# A minibinder on the ISPpu7 transposase

The binder covers a surface of helices, strands and loops on the IS21 family transposase ISPpu7 from *Hominifimenecus microfluidus*, where hydrophobic side chains lie among charged ones. All structures and binding effects here are computed, not measured.

Target: MATNRNNGIEATLLHLSRRPGEQTEVDWAGKTLTLSDSETGENSFAYLFVGVLAYNQYTYAEAFLNMGQENWISAHVNMFQHFQCVTRILVCDNLKTGVIQADKYSTKLNKTYQELAEHYNTAILPARISAPKDKPNAEGAVGLATRWITATVRNKKFFTLQELNQELHFRLKEINSRLFQKKEGSRLQVFLHEEKPFLAPLPSTPYELAQ

Starting binder, 68 residues: MTELQKEVDEKVEQGKSFQEVAQEFYDRGIDYLDKHPDNGSRGNRRAMELLNAAQYALEYYGEKYENQ

The predicted pose of the binder on its target:
């Protein structure tokens, strides 16, 4: 394997030292999901949040009616409750909700997203999107979840966000329990055995967005 | 230009690769979070500054050498 390729890959934040418990990657999926009105048949969009533990690819997903900050924050809270832990770093796309571009090489979090980071004692780090050949793990897991959900929706209509999220929970259990093709165990097995024991418990209360 | 960005530049000028410098700042950020588990806003912000410096090292010098 060429050292130049490894150096190029290692030049992105997503490839720096990925020990258990270090990084969670989060994003809105690139493809929307569909809800149908039960009376008119009109379709509307639902937006998929995806969070992936970089070490083992353990995945959380949840659908929302929009990609606003309230939903972005709620998705994080729900994801942490699902994992029952928080990694040291949470990596997000610097072109998405919650991130303010200060200059070419400097980004900042808006006040609310910074407060969430402080509540969970995680460092939220906006990462730039790499060249297409250098994909982060979140895009891989988002792609997998999206492909599985898309294949399923051809045979089902979802009339409410609740129905859609029930199906997502089912599909998440399936992907997280599926054995890896090229290494031992499943996302869930590796998470439970190799990662979760090294993570601090959640704060006693979830973060609450001020009204 | 932040103080930490200046430190990155100095270390690269002294002969360390930008990947080594990025790793150093990344590890400092992780270490800071581990040593301040009950941090107030200042503690978390300091860790994020160190991680942003690691990002700066990768992005600025990655672009520079990619264009060579």
């Amino acid at each position: 394997m060429a050292t130049n390729r490894n150096n190029g890959i290692e030049a992105t934040l997503l490839h720096l030292s990925r020990r258990p418990g270090e990084q969670t990657e989060v994003d809105w999926a690139g493809k929307t999901l569909t809800l149908s009105d039960s009376e008119t048949g009109e379709n509307s969009f639902a937006y998929l949040f995806v969070g992936v533990l970089a070490y083992n690819q353990y995945t959380y997903a949840e659908a929302f009616l929009n990609m606003g900050q309230e939903n972005w924050i709620s998705a994080h809270v729900n994801m942490f409750q699902h994992f029952q832990c928080v990694t040291r770093i949470l990596v997000c796309d610097n072109l998405k909700t919650g991130v303010i571009q200060a200059d070419k090489y400097s980004t900042k979090l808006n006040k609310t997203y910074q407060e969430l980071a402080e509540h969970y004692n995680t460092a939220i780090l906006p990462a730039r999107i790499s060249a297409p050949k250098d994909k982060p793990n979140a895009e891989g897991a988002v792609g997998l979840a999206t492909r599985w959900i898309t294949a399923t929706v051809r045979n089902k209509k979802f009339f409410t966000l609740q129905e859609l999220n029930q199906e997502l929970h089912f599909r998440l259990k399936e992907i997280n329990s599926r054995l890896f093709q090229k290494k031992e165990g499943s996302r869930l097995q590796v998470f439970l055995h190799e990662e979760k024991p090294f993570l601090a418990p959640l704060p006693s209360t979830p973060y609450e967005l001020a009204q | 230009m932040t103080e930490l960005q200046k430190e990155v530049d100095e270390k690269v000028e002294q002969g360390k690769s930008f990947q080594e410098v990025a790793q150093e700042f990344y590890d400092r950020g992780i270490d800071y979070l581990d040593k301040h588990p009950d941090n107030g806003s200042r503690g978390n912000r300091r860790a994020m500054e160190l991680l942003n410096a690691a990002q700066y090292a990768l992005e600025y010098y990655g672009e520079k050498y990619e264009n060579q």

Each step is compared with the working design, the best so far. Substitutions are always in the binder.

## The loop and helix 3

Q: Step 1. Is the P37A variant a weaker or stronger partner for the target?

A: Stronger, in the prediction, and it becomes the working design. Pro37, in a binder loop, makes a backbone hydrogen bond to target Asn121, which alanine only grazes. Elsewhere, binder Gln55 gains a hydrogen bond to the backbone of target Pro126. Removing proline's ring may let the binder settle differently.

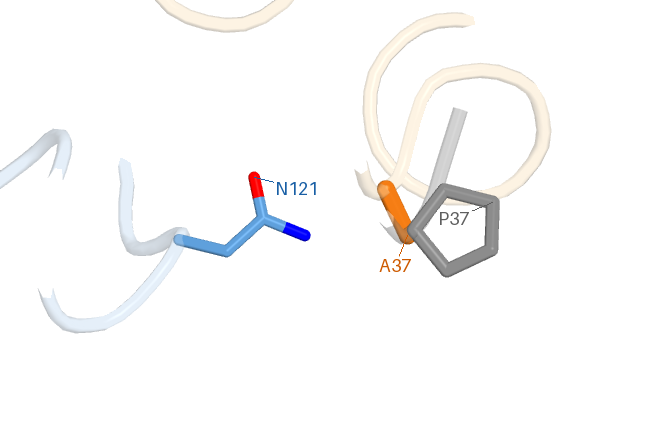
P37A beside target Asn121, with the old side chain gray, the new one orange and target residues blue. The close-ups each come from a single predicted structure, whose polar contacts are dashed; the text follows the consensus of the predictions, so the two can differ.

Q: Step 2. Does Y56R+E66S bind better than the working design?

A: No, it is predicted to bind more poorly and is dropped. Arg56 rests against target Tyr105 as Tyr56 did, while Ser66 gives up a faint contact with target Arg5. The binder shifts: its Glu59 and Tyr60 leave Tyr105, and its Glu63 loses a salt bridge to target Lys104. Either substitution could be responsible.

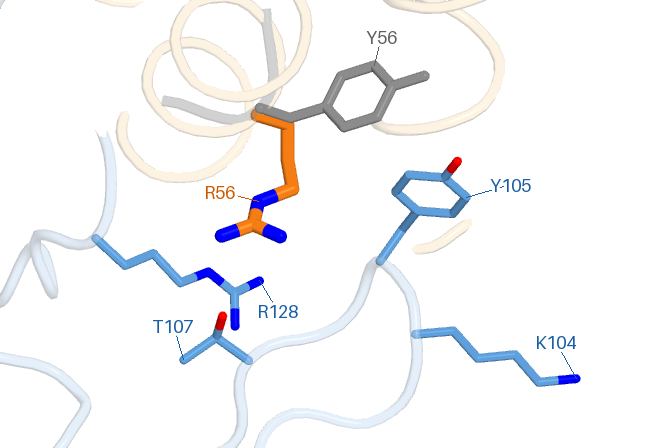
Y56R with target Lys104, Tyr105, Thr107 and Arg128.

Q: Step 3. Does K64W+N67W give the target a stronger partner?

A: No, a weaker one in the model, so it is discarded. Neither helix 3 position holds a lasting target contact before or after, yet the binder moves. The contacts do not explain the decline.

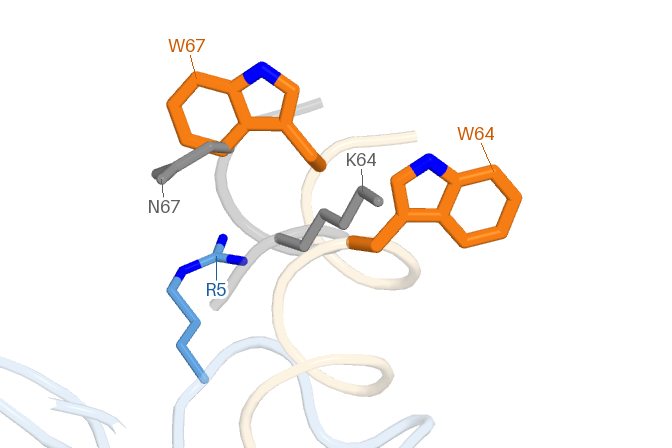
K64W+N67W with target Arg5.

Q: Step 4. Is G43A a weaker or stronger partner?

A: Apparently neither, by prediction, and Gly43 stays. Alanine generally suits a helix better than glycine, but neither engages the target here. Binder Gln55 loses its bond to target Pro126 at no evident cost.

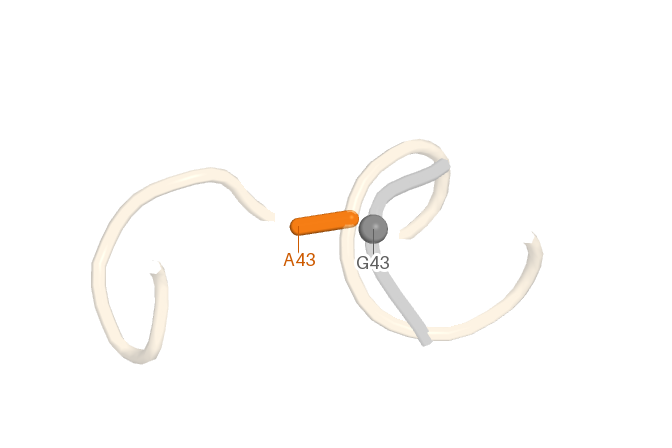
G43A, with no target residue close enough to draw.

## Around target Leu13 and Leu16

Q: Step 5. Is the Q23W version a better binder?

A: No, it is computed to be poorer and is set aside. Binder Gln23, in helix 2, brushes target Leu16 and Arg19, while tryptophan brushes only Arg19. The large ring seems to find no useful seat, though such light contacts explain little.

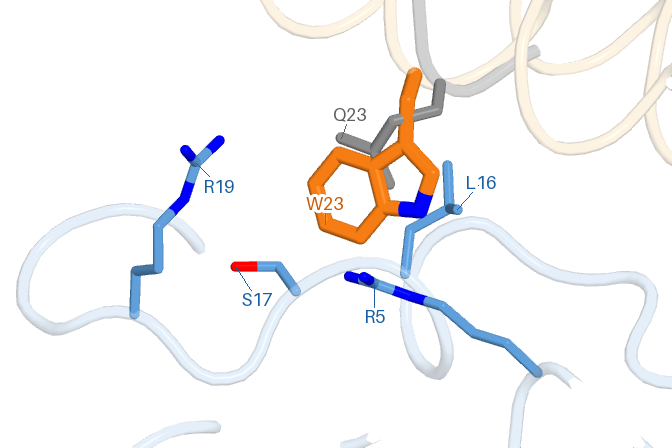
Q23W with target Arg5, Leu16, Ser17 and Arg19.

Q: Step 6. Does L58M+N67K make a stronger partner?

A: No, an equivalent one is predicted, and the working design stands. Leu58, in helix 3, lies against target Ala11, Thr12 and Leu13. Methionine, also hydrophobic, keeps the first two and trades Leu13 for Leu16, plausibly an even exchange. Position 67 stays off the target, while binder Ile30 gains contact with target Glu22.

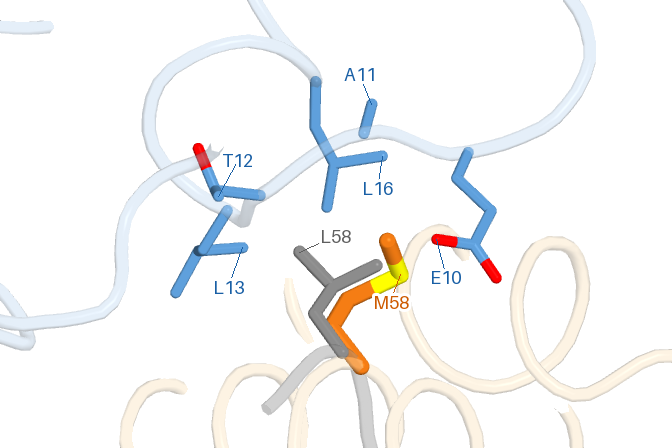
L58M with target Glu10, Ala11, Thr12, Leu13 and Leu16.

Q: Step 7. Does Q55Y+Y61F weaken or strengthen binding?

A: It weakens predicted binding and is not kept. Binder Gln55 sits against target Leu125 and hydrogen-bonds to the Pro126 backbone, whereas tyrosine merely skims Leu125 and Ile129. Position 61 has no lasting contact either way. The binder shifts, losing its Asn44 bond to target Gln114 and contacts with target Ala11 and Tyr105. A ring may fit poorly at 55, but the pair cannot be separated.

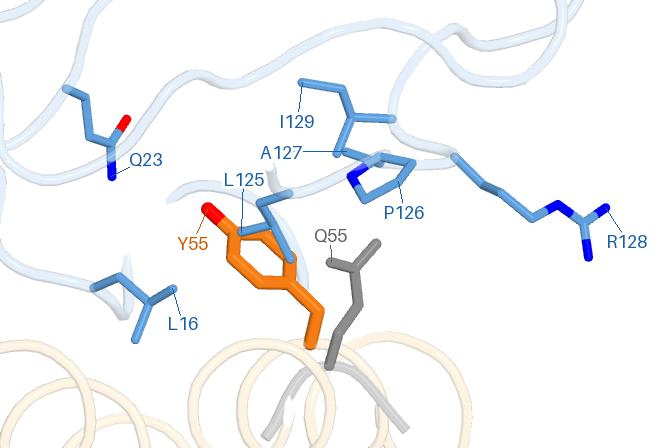
Q55Y with target Leu125, Pro126, Ala127, Arg128 and Ile129.

Q: Step 8. Does Y26M bind better than the working design?

A: Yes, it is the better binder in the model and is carried forward. Tyr26, in helix 2, contacts target Leu13, Glu22 and Ile89 and hydrogen-bonds to target Glu22 and Gln23. Methionine gives up those bonds but nestles against all four residues and target Ser17. Binder Ile30 also reaches Glu22, while binder Gln55 loses its Pro126 bond. A flexible, nonpolar chain may fit this site better than a rigid ring.

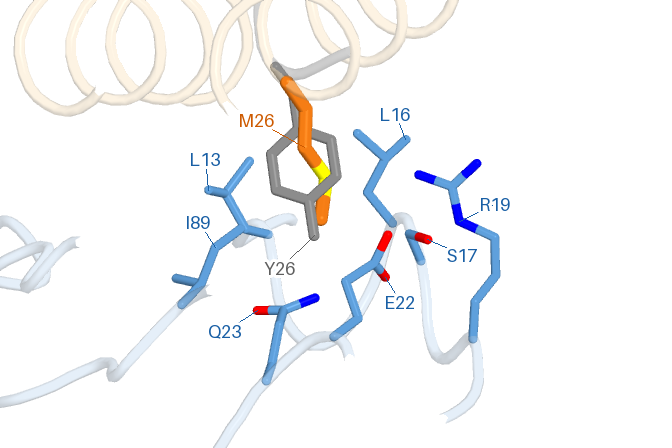
Y26M with target Leu13, Leu16, Ser17, Arg19, Glu22, Gln23 and Ile89.

Q: Step 9. Does L58V give the target a stronger partner?

A: No, a comparable one is expected, so Leu58 remains. The shorter valine keeps target Ala11 and Thr12 but loses Leu13 and Leu16. Binder Gln19 replaces binder Gln23 against Leu16. Like methionine, valine preserves the Ala11 and Thr12 contacts, which may be enough.

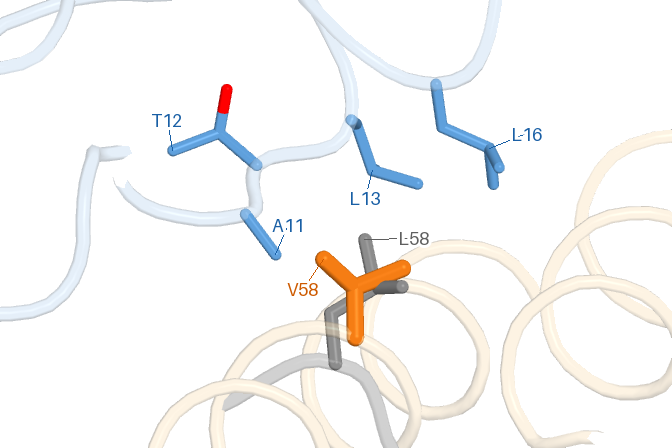
L58V with target Ala11, Thr12, Leu13 and Leu16.

## Around target Arg88, Tyr105 and Glu118

Q: Step 10. Is L33F+D34Y a weaker or stronger partner?

A: Far weaker, by prediction, and it is rejected. In helix 2, Leu33 leans on target Arg88 and Asn121, and Asp34 forms a salt bridge with Arg88. The variant cannot be placed reliably, so its contacts are unknown. Losing the negative charge, adding two bulky rings, or both could be the cause.

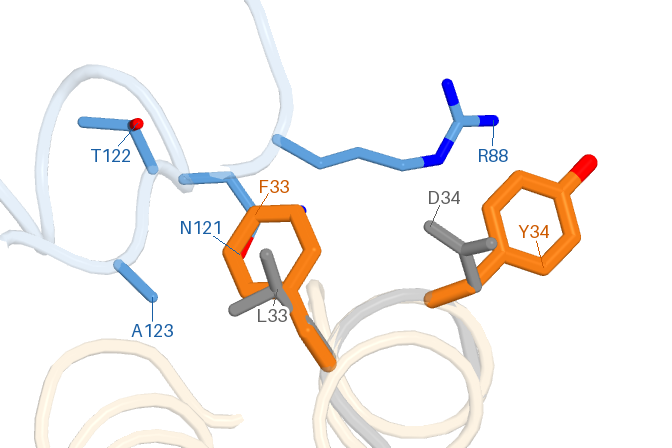
L33F+D34Y laid onto the earlier design's pose, with target Arg88, Asn121, Thr122 and Ala123.

Q: Step 11. Is the E59V version a better binder?

A: No, the two are modelled as on par, and Glu59 stays. Valine keeps this helix 3 position against target Tyr105 but cannot form glutamate's hydrogen bond to the target Arg128 backbone. Binder Asn52 gains contact with target Ser106, and binder Arg45 loses its salt bridge to target Glu118. The changes may offset one another.

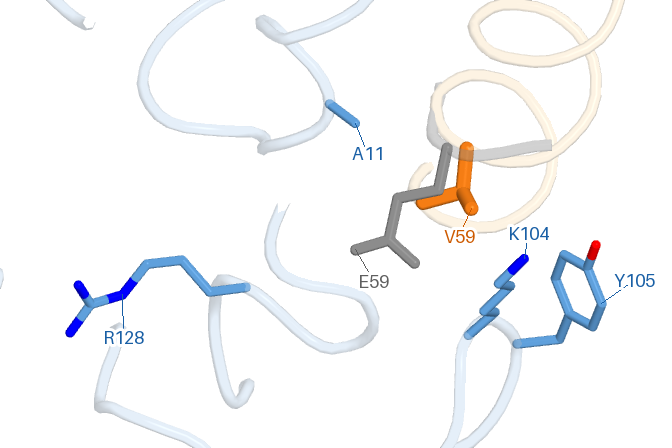
E59V with target Ala11, Lys104, Tyr105 and Arg128.

Q: Step 12. Does G40P+M48T make a stronger partner?

A: Yes, a stronger one is predicted, and both substitutions join the working design. Gly40 has no lasting contact, but proline meets target Glu118 and Asn121 and may stiffen the start of helix 3. Met48 lies against target Leu109 and Ala123, while the smaller threonine just grazes Ala123 and Ile124. Binder Asn44 gains a hydrogen bond to the target Ala117 backbone. Neither substitution is tested alone, so the credit belongs to the pair.

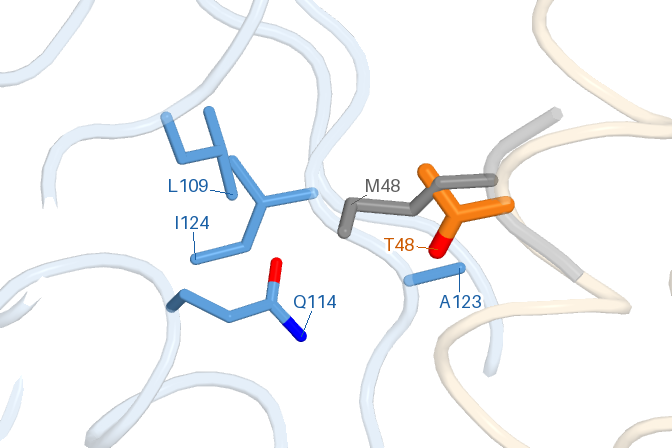
M48T with target Leu109, Gln114, Ala123 and Ile124.

## The target segment from Ala11 to Ser17

Q: Step 13. On this working design, is L58V weaker or stronger?

A: Again neither, in the prediction, and leucine is retained. Valine holds target Ala11 and Thr12 and releases Leu13 and Leu16. Binder Ala54 picks up Leu13, and binder Gln19 takes over Leu16 from binder Gln23, so other residues may compensate.

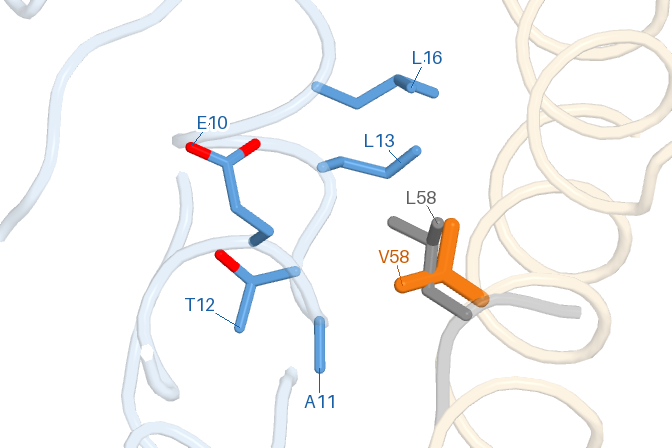
L58V with target Glu10, Ala11, Thr12, Leu13 and Leu16.

Q: Step 14. Does Q55N bind better than the working design?

A: No, it is computed to bind more poorly and is dropped. Binder Gln55 now hydrogen-bonds to the backbone of target Ala11 and Leu13 and rests on Leu125 and Ala127. Asparagine, one carbon shorter, only brushes Leu13, Leu125 and Pro126, suggesting that the amide needs glutamine's reach. Binder Asn44 and Glu63 lose hydrogen bonds to target Ala117 and Tyr105, and binder Asp27 approaches the like-charged target Glu22.

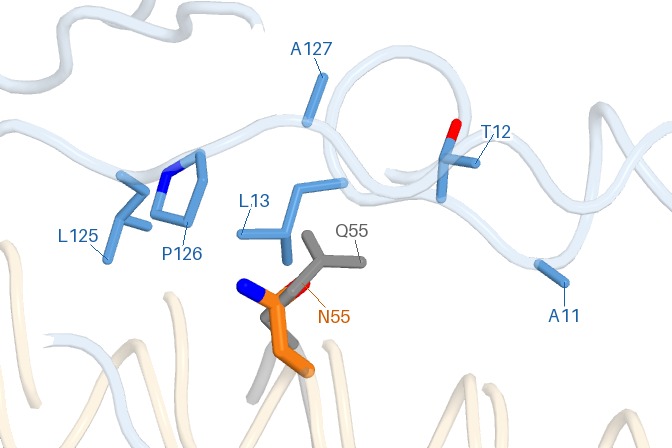
Q55N with target Ala11, Thr12, Leu13, Leu125, Pro126 and Ala127.

Q: Step 15. Does A22R give the target a stronger partner?

A: No, a weaker one is expected, and Ala22 stays. This small helix 2 residue lightly touches target Leu16, while arginine skims Ser17 instead. Binder Gln23 loses Leu16, and binder Met26 loses target Ser17 and Gln23. The long, charged chain probably disturbs its neighbors' packing.

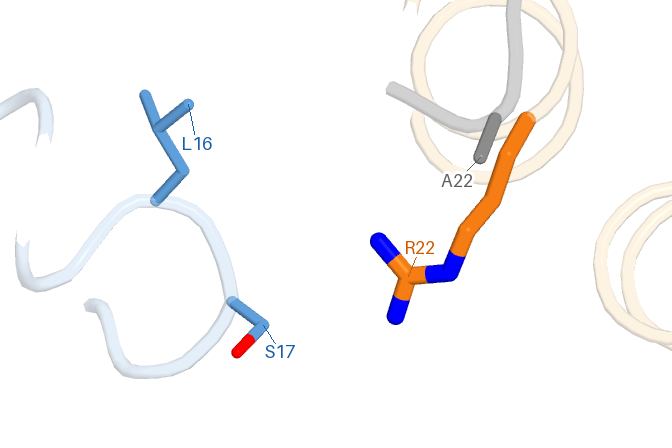
A22R with target Leu16 and Ser17.

## The whole interface

The best design carries Y26M+P37A+G40P+M48T. It is predicted to bind far better than the start, with a confidently modelled interface.

Final binder: MTELQKEVDEKVEQGKSFQEVAQEFMDRGIDYLDKHADNPSRGNRRATELLNAAQYALEYYGEKYENQ

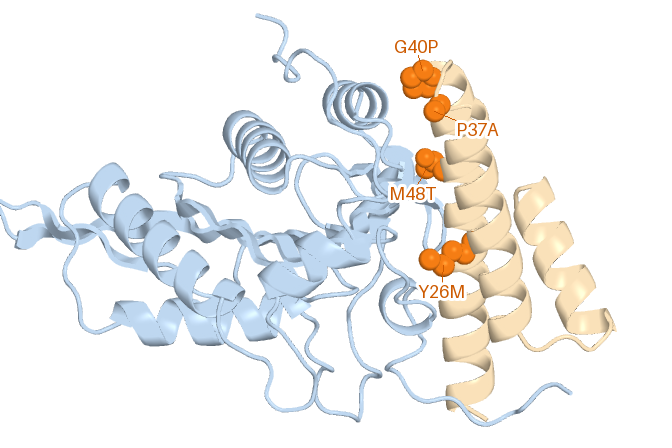
The final complex, with the target pale blue, the binder pale orange and side chains that differ from the start as orange spheres.

The predictions favor nonpolar side chains over the target's Leu13, Leu16 and Ile89 region: flexible methionine at binder position 26, supported by Ile30 and Leu51. Position 58 tolerates leucine or valine, and methionine in the pair tested. Proline at 40 with threonine at 48 is favored near target Glu118 and Ala123, as is alanine at loop position 37.

The favored polar contacts come from binder Gln55, reaching the target backbone, and binder Asn44, bonding to target Gln114, Ala117 and Thr122. Binder Asp27, Asp34 and Glu63 meet target Arg19, Arg88 and Lys104, respectively, while binder Tyr56, Glu59 and Tyr60 surround target Tyr105, with valine tolerated at 59.

The models disfavor arginine at 22, tryptophan at 23 and shortening Gln55 to asparagine. They also disfavor Y56R+E66S, Q55Y+Y61F, K64W+N67W and, most strongly, the aromatic pair L33F+D34Y facing target Arg88.